Engineer: The target is an Enterococcus protein containing a TipAS antibiotic-recognition domain, and this sequence may be just one domain of it: MDDEKYFVGELINLESDLAEKTKFLFEDLMDNSDKRIQLGEFRLAEVNSLKDKLDLFLKIKPEQQHTELLSLISFWERTFHEMKNVFEENDSNTSWMSSEYNNYQAQHVIVDEMIRTYYKSLKDE

The starting design is a 66-residue minibinder: SPPMTPAALIAELRRALVRLVAQINRNAQLNRDKPPEVREEARREAEASKRSVRQFVARLIDELRQ

Folding the sequences together gives this model.
Amino acid sequence: MDDEKYFVGELINLESDLAEKTKFLFEDLMDNSDKRIQLGEFRLAEVNSLKDKLDLFLKIKPEQQHTELLSLISFWERTFHEMKNVFEENDSNTSWMSSEYNNYQAQHVIVDEMIRTYYKSLKDE
Amino acid sequence: SPPMTPAALIAELRRALVRLVAQINRNAQLNRDKPPEVREEARREAEASKRSVRQFVARLIDELRQ
């Protein structure tokens, strides 16, 4: 159906929004003082809502469950686990969180390029 | 396990919409002790986010009904 490009565009938006807000959360948690305390709860809830939207999208559009995207989601889940630990324990040791975030960010670059390239290929008008 | 029917997926989407709207409202309430201009911006963002989520869920439901 002609709607495929629309839904791939939605996937791009969902994935990009999650990556952007995950980056903001990561940055606030790396600041182990006022920003972590003031913003961490809001940021955690924000990224969790975006992940929920992505999960719903992929349940409805299972053809978009590309292997590379599923790997990205796995890296994100490990990263989010560490982010919650840092926030909940107010942990000054952020090395595990940073390690998982770096893995996530590397995969995000790959997936973002992949799905944008696919999106462009669907523009045959 | 058997694949979910379109009707079951629509029901799940409706429950998810309730959950997502509730989360947006709770997130907006995290700004309750901020200055008035911050609270008003958070309110506007929450209303925009709820419209976006409703449109998102409606589009997915329409896809399942085709």

Where does it sit?

Analyst: Its two helices lie against a mostly helical surface, where the target's hydrophobic Phe7, Phe42, Leu56, Phe57 and Ile60 mingle with charged residues. The structures and binding effects here, however plausible, are computed and not measured.

Engineer: Hypothetically, would R59E make binding worse or better?

Analyst: Worse, by prediction. Arg59, on binder helix 2, rests against the target's Tyr6 and Phe7. Glutamate is shorter and reverses the charge, but the variant cannot be placed reliably, so the cause is uncertain.

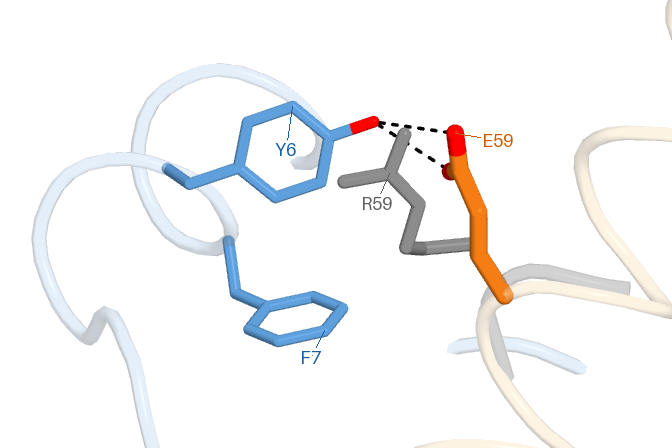
R59E, with the old side chain in gray, the new one in orange, and target Tyr6 and Phe7 in blue. Throughout, dashed lines are the polar contacts of just the one model drawn; the description keeps to bonds found in a majority of the models.

Engineer: Does the L13V variant bind less well than the starting design?

Analyst: Yes, it is predicted to. Leu13, on binder helix 1, lies against target Leu56 and Ile60. The new contacts are unclear, though valine may be too short to reach that patch.

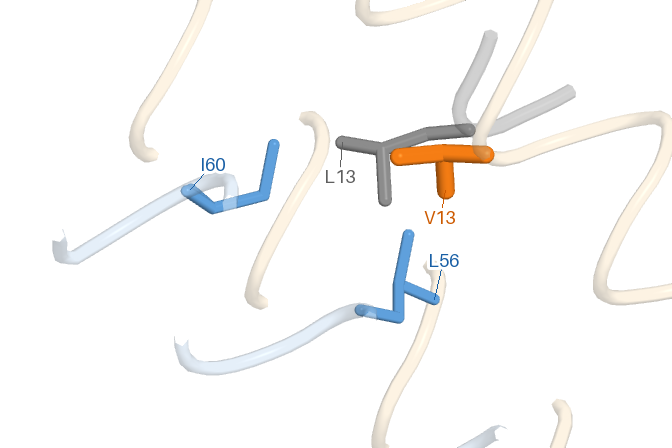
L13V beside target Leu56 and Ile60.

Engineer: Before I put N27F on the order sheet, does it hurt binding?

Analyst: Yes, modelled binding suffers. Asn27 on binder helix 1 touches target Phe42. Pairing aromatic rings sounds attractive, but no dependable pose emerges, and the ring may be too bulky here.

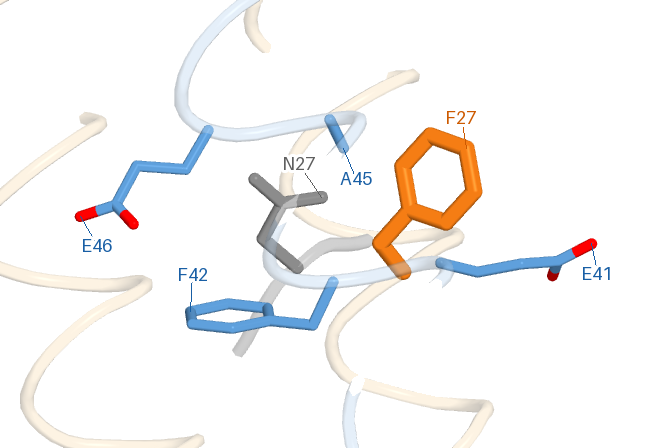
N27F beside target Glu41, Phe42, Ala45 and Glu46.

Engineer: Does L30R weaken binding?

Analyst: Yes, in the prediction. Leu30, late in binder helix 1, sits against target Glu41 and Phe42. Arginine could in principle pair with that glutamate, but no trustworthy structure shows it doing so.

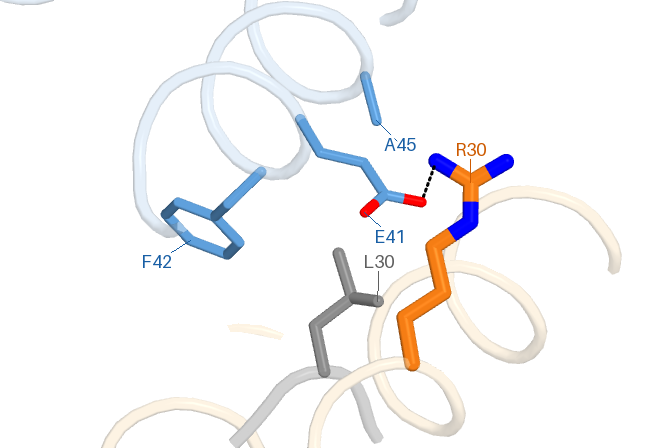
L30R beside target Glu41, Phe42 and Ala45.

Engineer: Should L30N be avoided?

Analyst: Yes, predicted binding drops sharply, again without a reliable pose. Both replacements are polar, which suggests that leucine's hydrophobic contact with target Glu41 and Phe42 matters. The starting design remains the current lead.

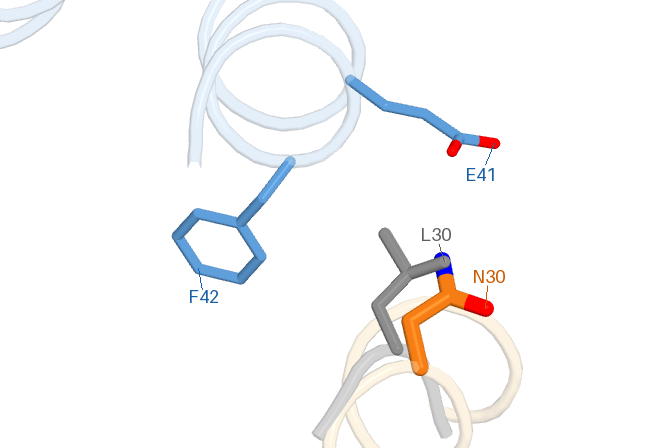
L30N laid onto the earlier design's pose, with target Glu41 and Phe42.

Engineer: What's the binding outcome of L60Y?

Analyst: A large predicted improvement, making this the current lead. On binder helix 2, Leu60 touches target Phe57 and Ile60, whereas tyrosine reaches Phe7, Ile60 and Lys61. Binder Asn27 also gains hydrogen bonds to target Ser49 and the Ala45 backbone, while binder Arg19 loses its salt bridge to target Asp52. The benefit may therefore involve how the whole binder settles.

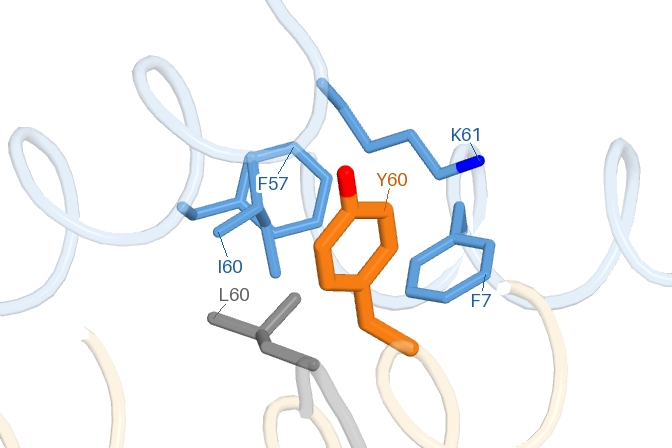
L60Y beside target Phe7, Phe57, Ile60 and Lys61.

Engineer: Would L9K+I24H+E63R make that design worse at binding or better?

Analyst: Better, as computed, and all three carry forward. The pose shifts. Binder Lys9 hydrogen-bonds to the backbone of target Ile60, where leucine has no steady contact, although it sits near the target's positive Lys61. Binder His24 replaces a glancing touch on target Ser49 with a hydrogen bond to Glu46. Binder Arg63 gives up glutamate's salt bridge to target Lys61, but turns a like-charge encounter with Asp3 into a salt bridge and lies against Tyr6 and Phe7. No single substitution can take the credit.

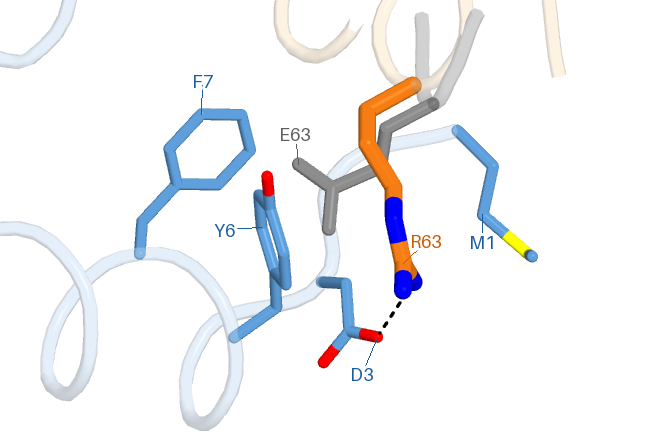
E63R, with the old binder laid onto the new pose, beside target Met1, Asp3, Tyr6 and Phe7.

Engineer: Does the E12Y variant bind less well than the current lead?

Analyst: No, about as well in the model, so it is not kept. On binder helix 1, Glu12 touches target Ile60 and forms a salt bridge with Lys59. Tyrosine instead leans on target Leu56 and Lys59, perhaps an even trade.

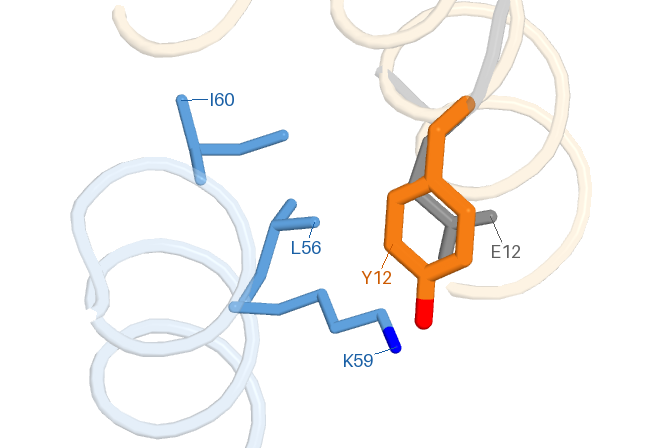
E12Y beside target Leu56, Lys59 and Ile60.

Engineer: Before I order Q23V, tell me: does it hurt binding?

Analyst: Yes, predicted binding suffers badly. Gln23 on binder helix 1 hydrogen-bonds to target Ser49 and Asp52. Valine cannot, and only grazes Ser49. Binder His24 and Asn27 also lose their hydrogen bonds to target Glu46 and the Ala45 backbone, suggesting that glutamine steadies a wider polar network.

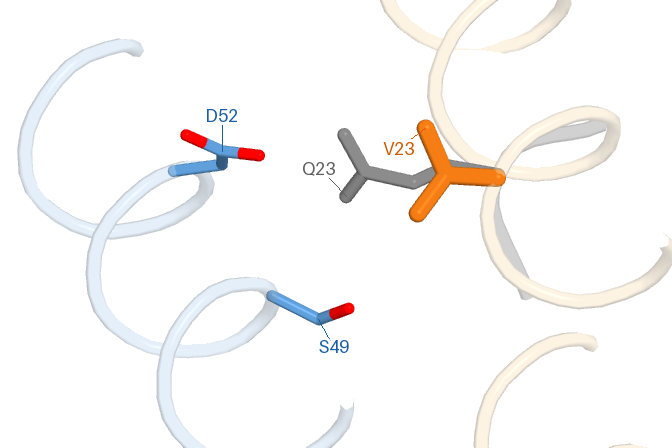
Q23V beside target Ser49 and Asp52.

Engineer: Does A8E weaken binding?

Analyst: No, computed binding looks unaffected, and the current lead stays. Neither residue makes lasting contact with the target from this spot early in binder helix 1, which probably explains the tolerance.

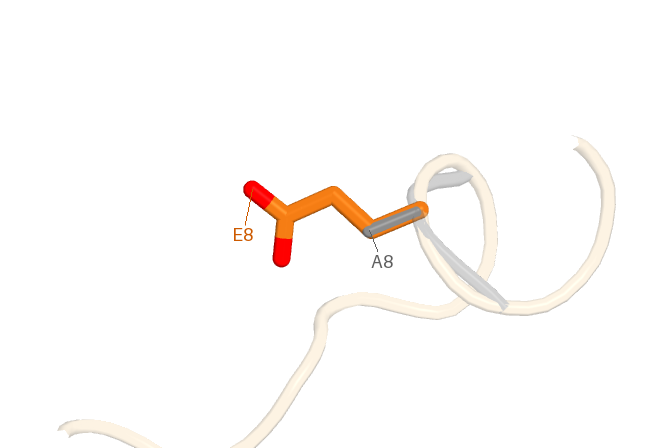
A8E, with no target residue close enough to be drawn.

Engineer: Should L13I be avoided?

Analyst: Yes, expected binding falls steeply, and the variant has no dependable pose. Isoleucine matches leucine's size but, like valine, branches next to the backbone. So shape or helix preference, more than size alone, probably explains why leucine suits target Leu56 and Ile60.

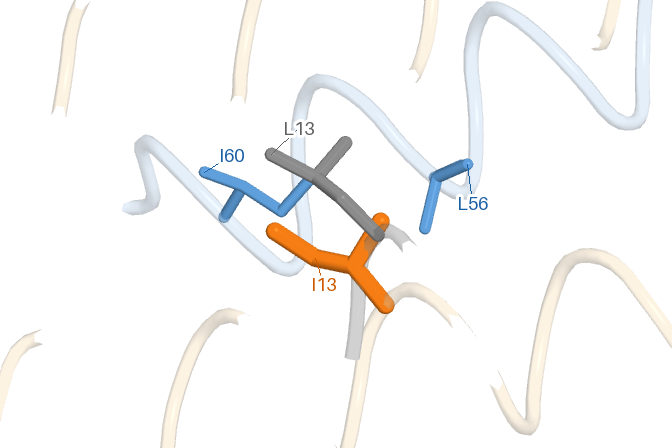
L13I beside target Leu56 and Ile60.

Engineer: What's the binding outcome of Q23R?

Analyst: A large predicted reduction. Arginine forms a salt bridge with target Asp52 but loses glutamine's hydrogen bond to Ser49. As with valine, binder His24 and Asn27 lose their bonds to target Glu46 and Ala45. A charge pair apparently cannot replace that network.

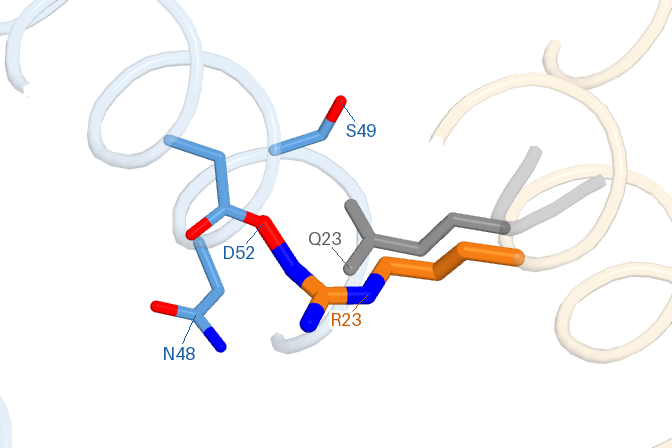
Q23R beside target Asn48, Ser49 and Asp52.

Engineer: Hypothetically, would Y60V make binding worse or better?

Analyst: Better, by prediction, and it becomes the current lead. By now binder Tyr60 lies against target Tyr6, Phe7 and Phe57 and hydrogen-bonds to Glu10. Valine only brushes Tyr6 and Phe7, but binder Phe56 gains contact with target Glu10 and Phe57, and binder Lys34 with target Gln38. The contacts don't fully explain this. Tyrosine's earlier advantage over leucine comes before the pose shift, so the preference may depend on context.

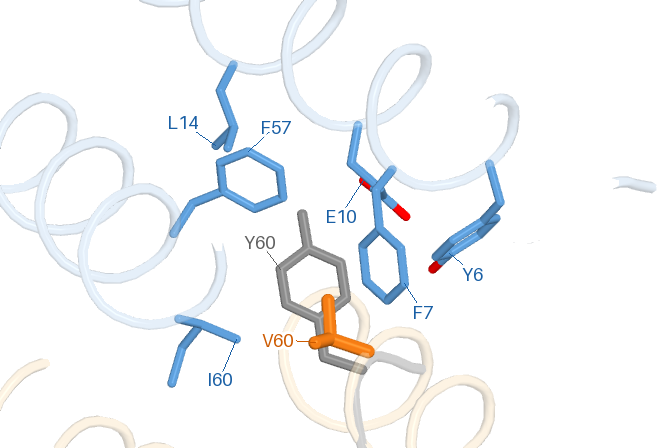
Y60V beside target Tyr6, Phe7, Glu10, Leu14, Phe57 and Ile60.

Engineer: Does the S49A variant bind less well than that design?

Analyst: No, it is predicted to bind about as well, and the current lead stands. Ser49 on binder helix 2 hydrogen-bonds to target Glu46, which alanine hardly reaches. That bond seems dispensable, perhaps because binder His24 and Asn27 also engage the glutamate.

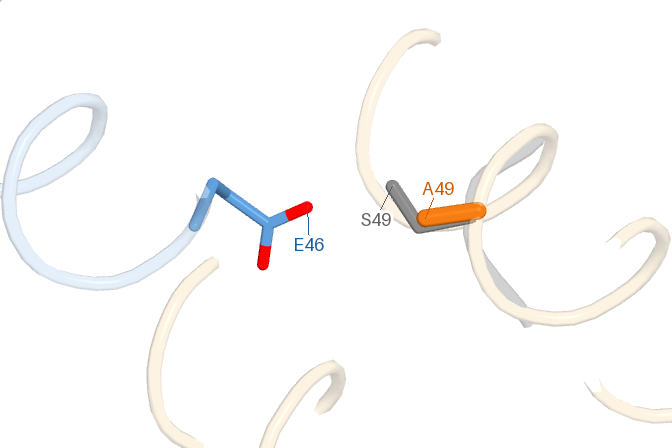
S49A beside target Glu46.

Engineer: Before R59I goes on the order sheet, does it hurt binding?

Analyst: Yes, modelled binding suffers. Binder Arg59 now forms a salt bridge with target Glu10, and isoleucine exchanges that for contact with Tyr6. Together with the glutamate result, this suggests that a long, positive side chain suits the position.

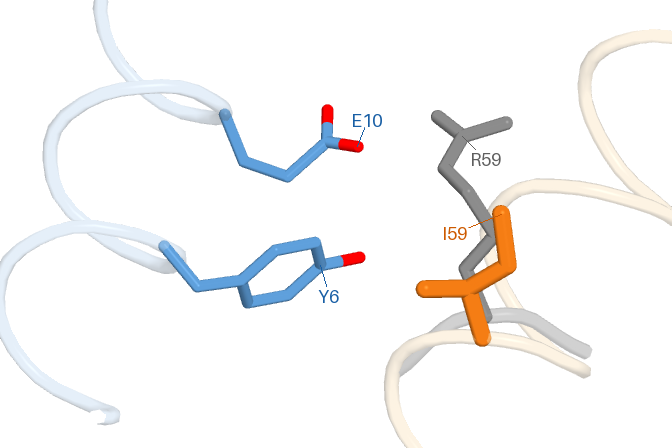
R59I beside target Tyr6 and Glu10.

Engineer: Does F56R weaken binding?

Analyst: Yes, greatly, according to the prediction. Phe56 on binder helix 2 nestles among target Glu10, Leu14, Lys53 and Phe57. Arginine holds no steady contact, and the binder adopts a different pose, so the ring probably serves as an anchor.

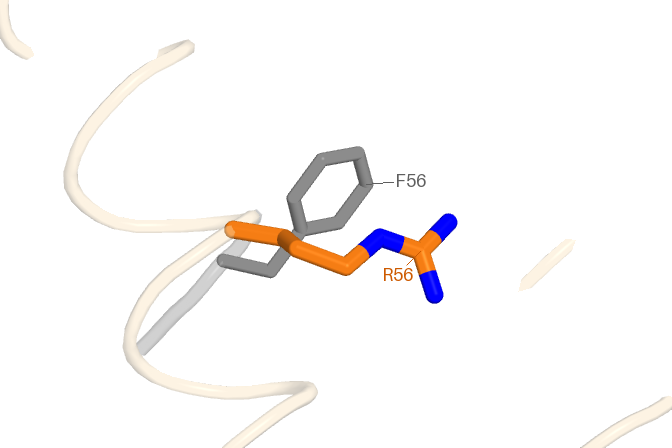
F56R, with the old binder laid onto the new pose and no target residue close enough to be drawn.

Engineer: Should E41W be avoided?

Analyst: Not necessarily; it is predicted to be neutral, though it is not carried forward. Glu41 on binder helix 2 touches target Leu39 and forms a salt bridge with Arg43. Tryptophan spreads over target Leu39, Phe42 and Arg43, plausibly offsetting the lost charge pair.

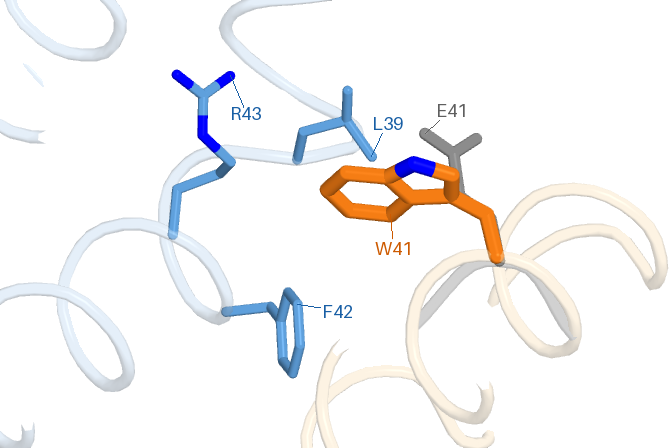
E41W beside target Leu39, Phe42 and Arg43.

Engineer: Which design ranks best overall?

Analyst: The one carrying L9K+I24H+L60V+E63R relative to the start. It is predicted to bind far better, with a confidently modelled interface: SPPMTPAAKIAELRRALVRLVAQHNRNAQLNRDKPPEVREEARREAEASKRSVRQFVARVIDRLRQ

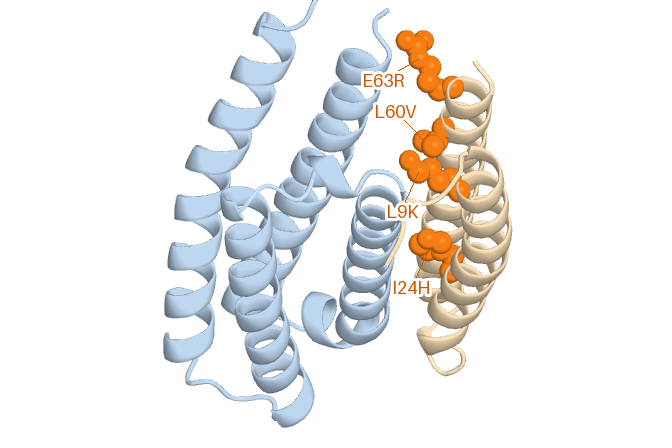
The final complex, with the target in pale blue, the binder in pale orange, and side chains that differ from the start as orange spheres.

Engineer: So what does this target want from a binder?

Analyst: The predictions favor well-fitted hydrophobic side chains: binder Leu13 against target Leu56 and Ile60, binder Phe56 against target Leu14 and Phe57, and binder Leu30 beside target Glu41. They also favor hydrogen bonding from binder Gln23 and Asn27 around target Ser49, and a positive binder Arg59 facing target Glu10. The binder's Lys9, His24 and Arg63 are supported only as a group, and alongside them, small Val60 is preferred to tyrosine.

Binder positions 8, 12, 41 and 49 tolerate the substitutions tried. The predictions argue against branching next to the backbone at 13, valine or arginine at 23, a bulky ring at 27, polar residues at 30, arginine at 56, and losing the positive side chain at 59.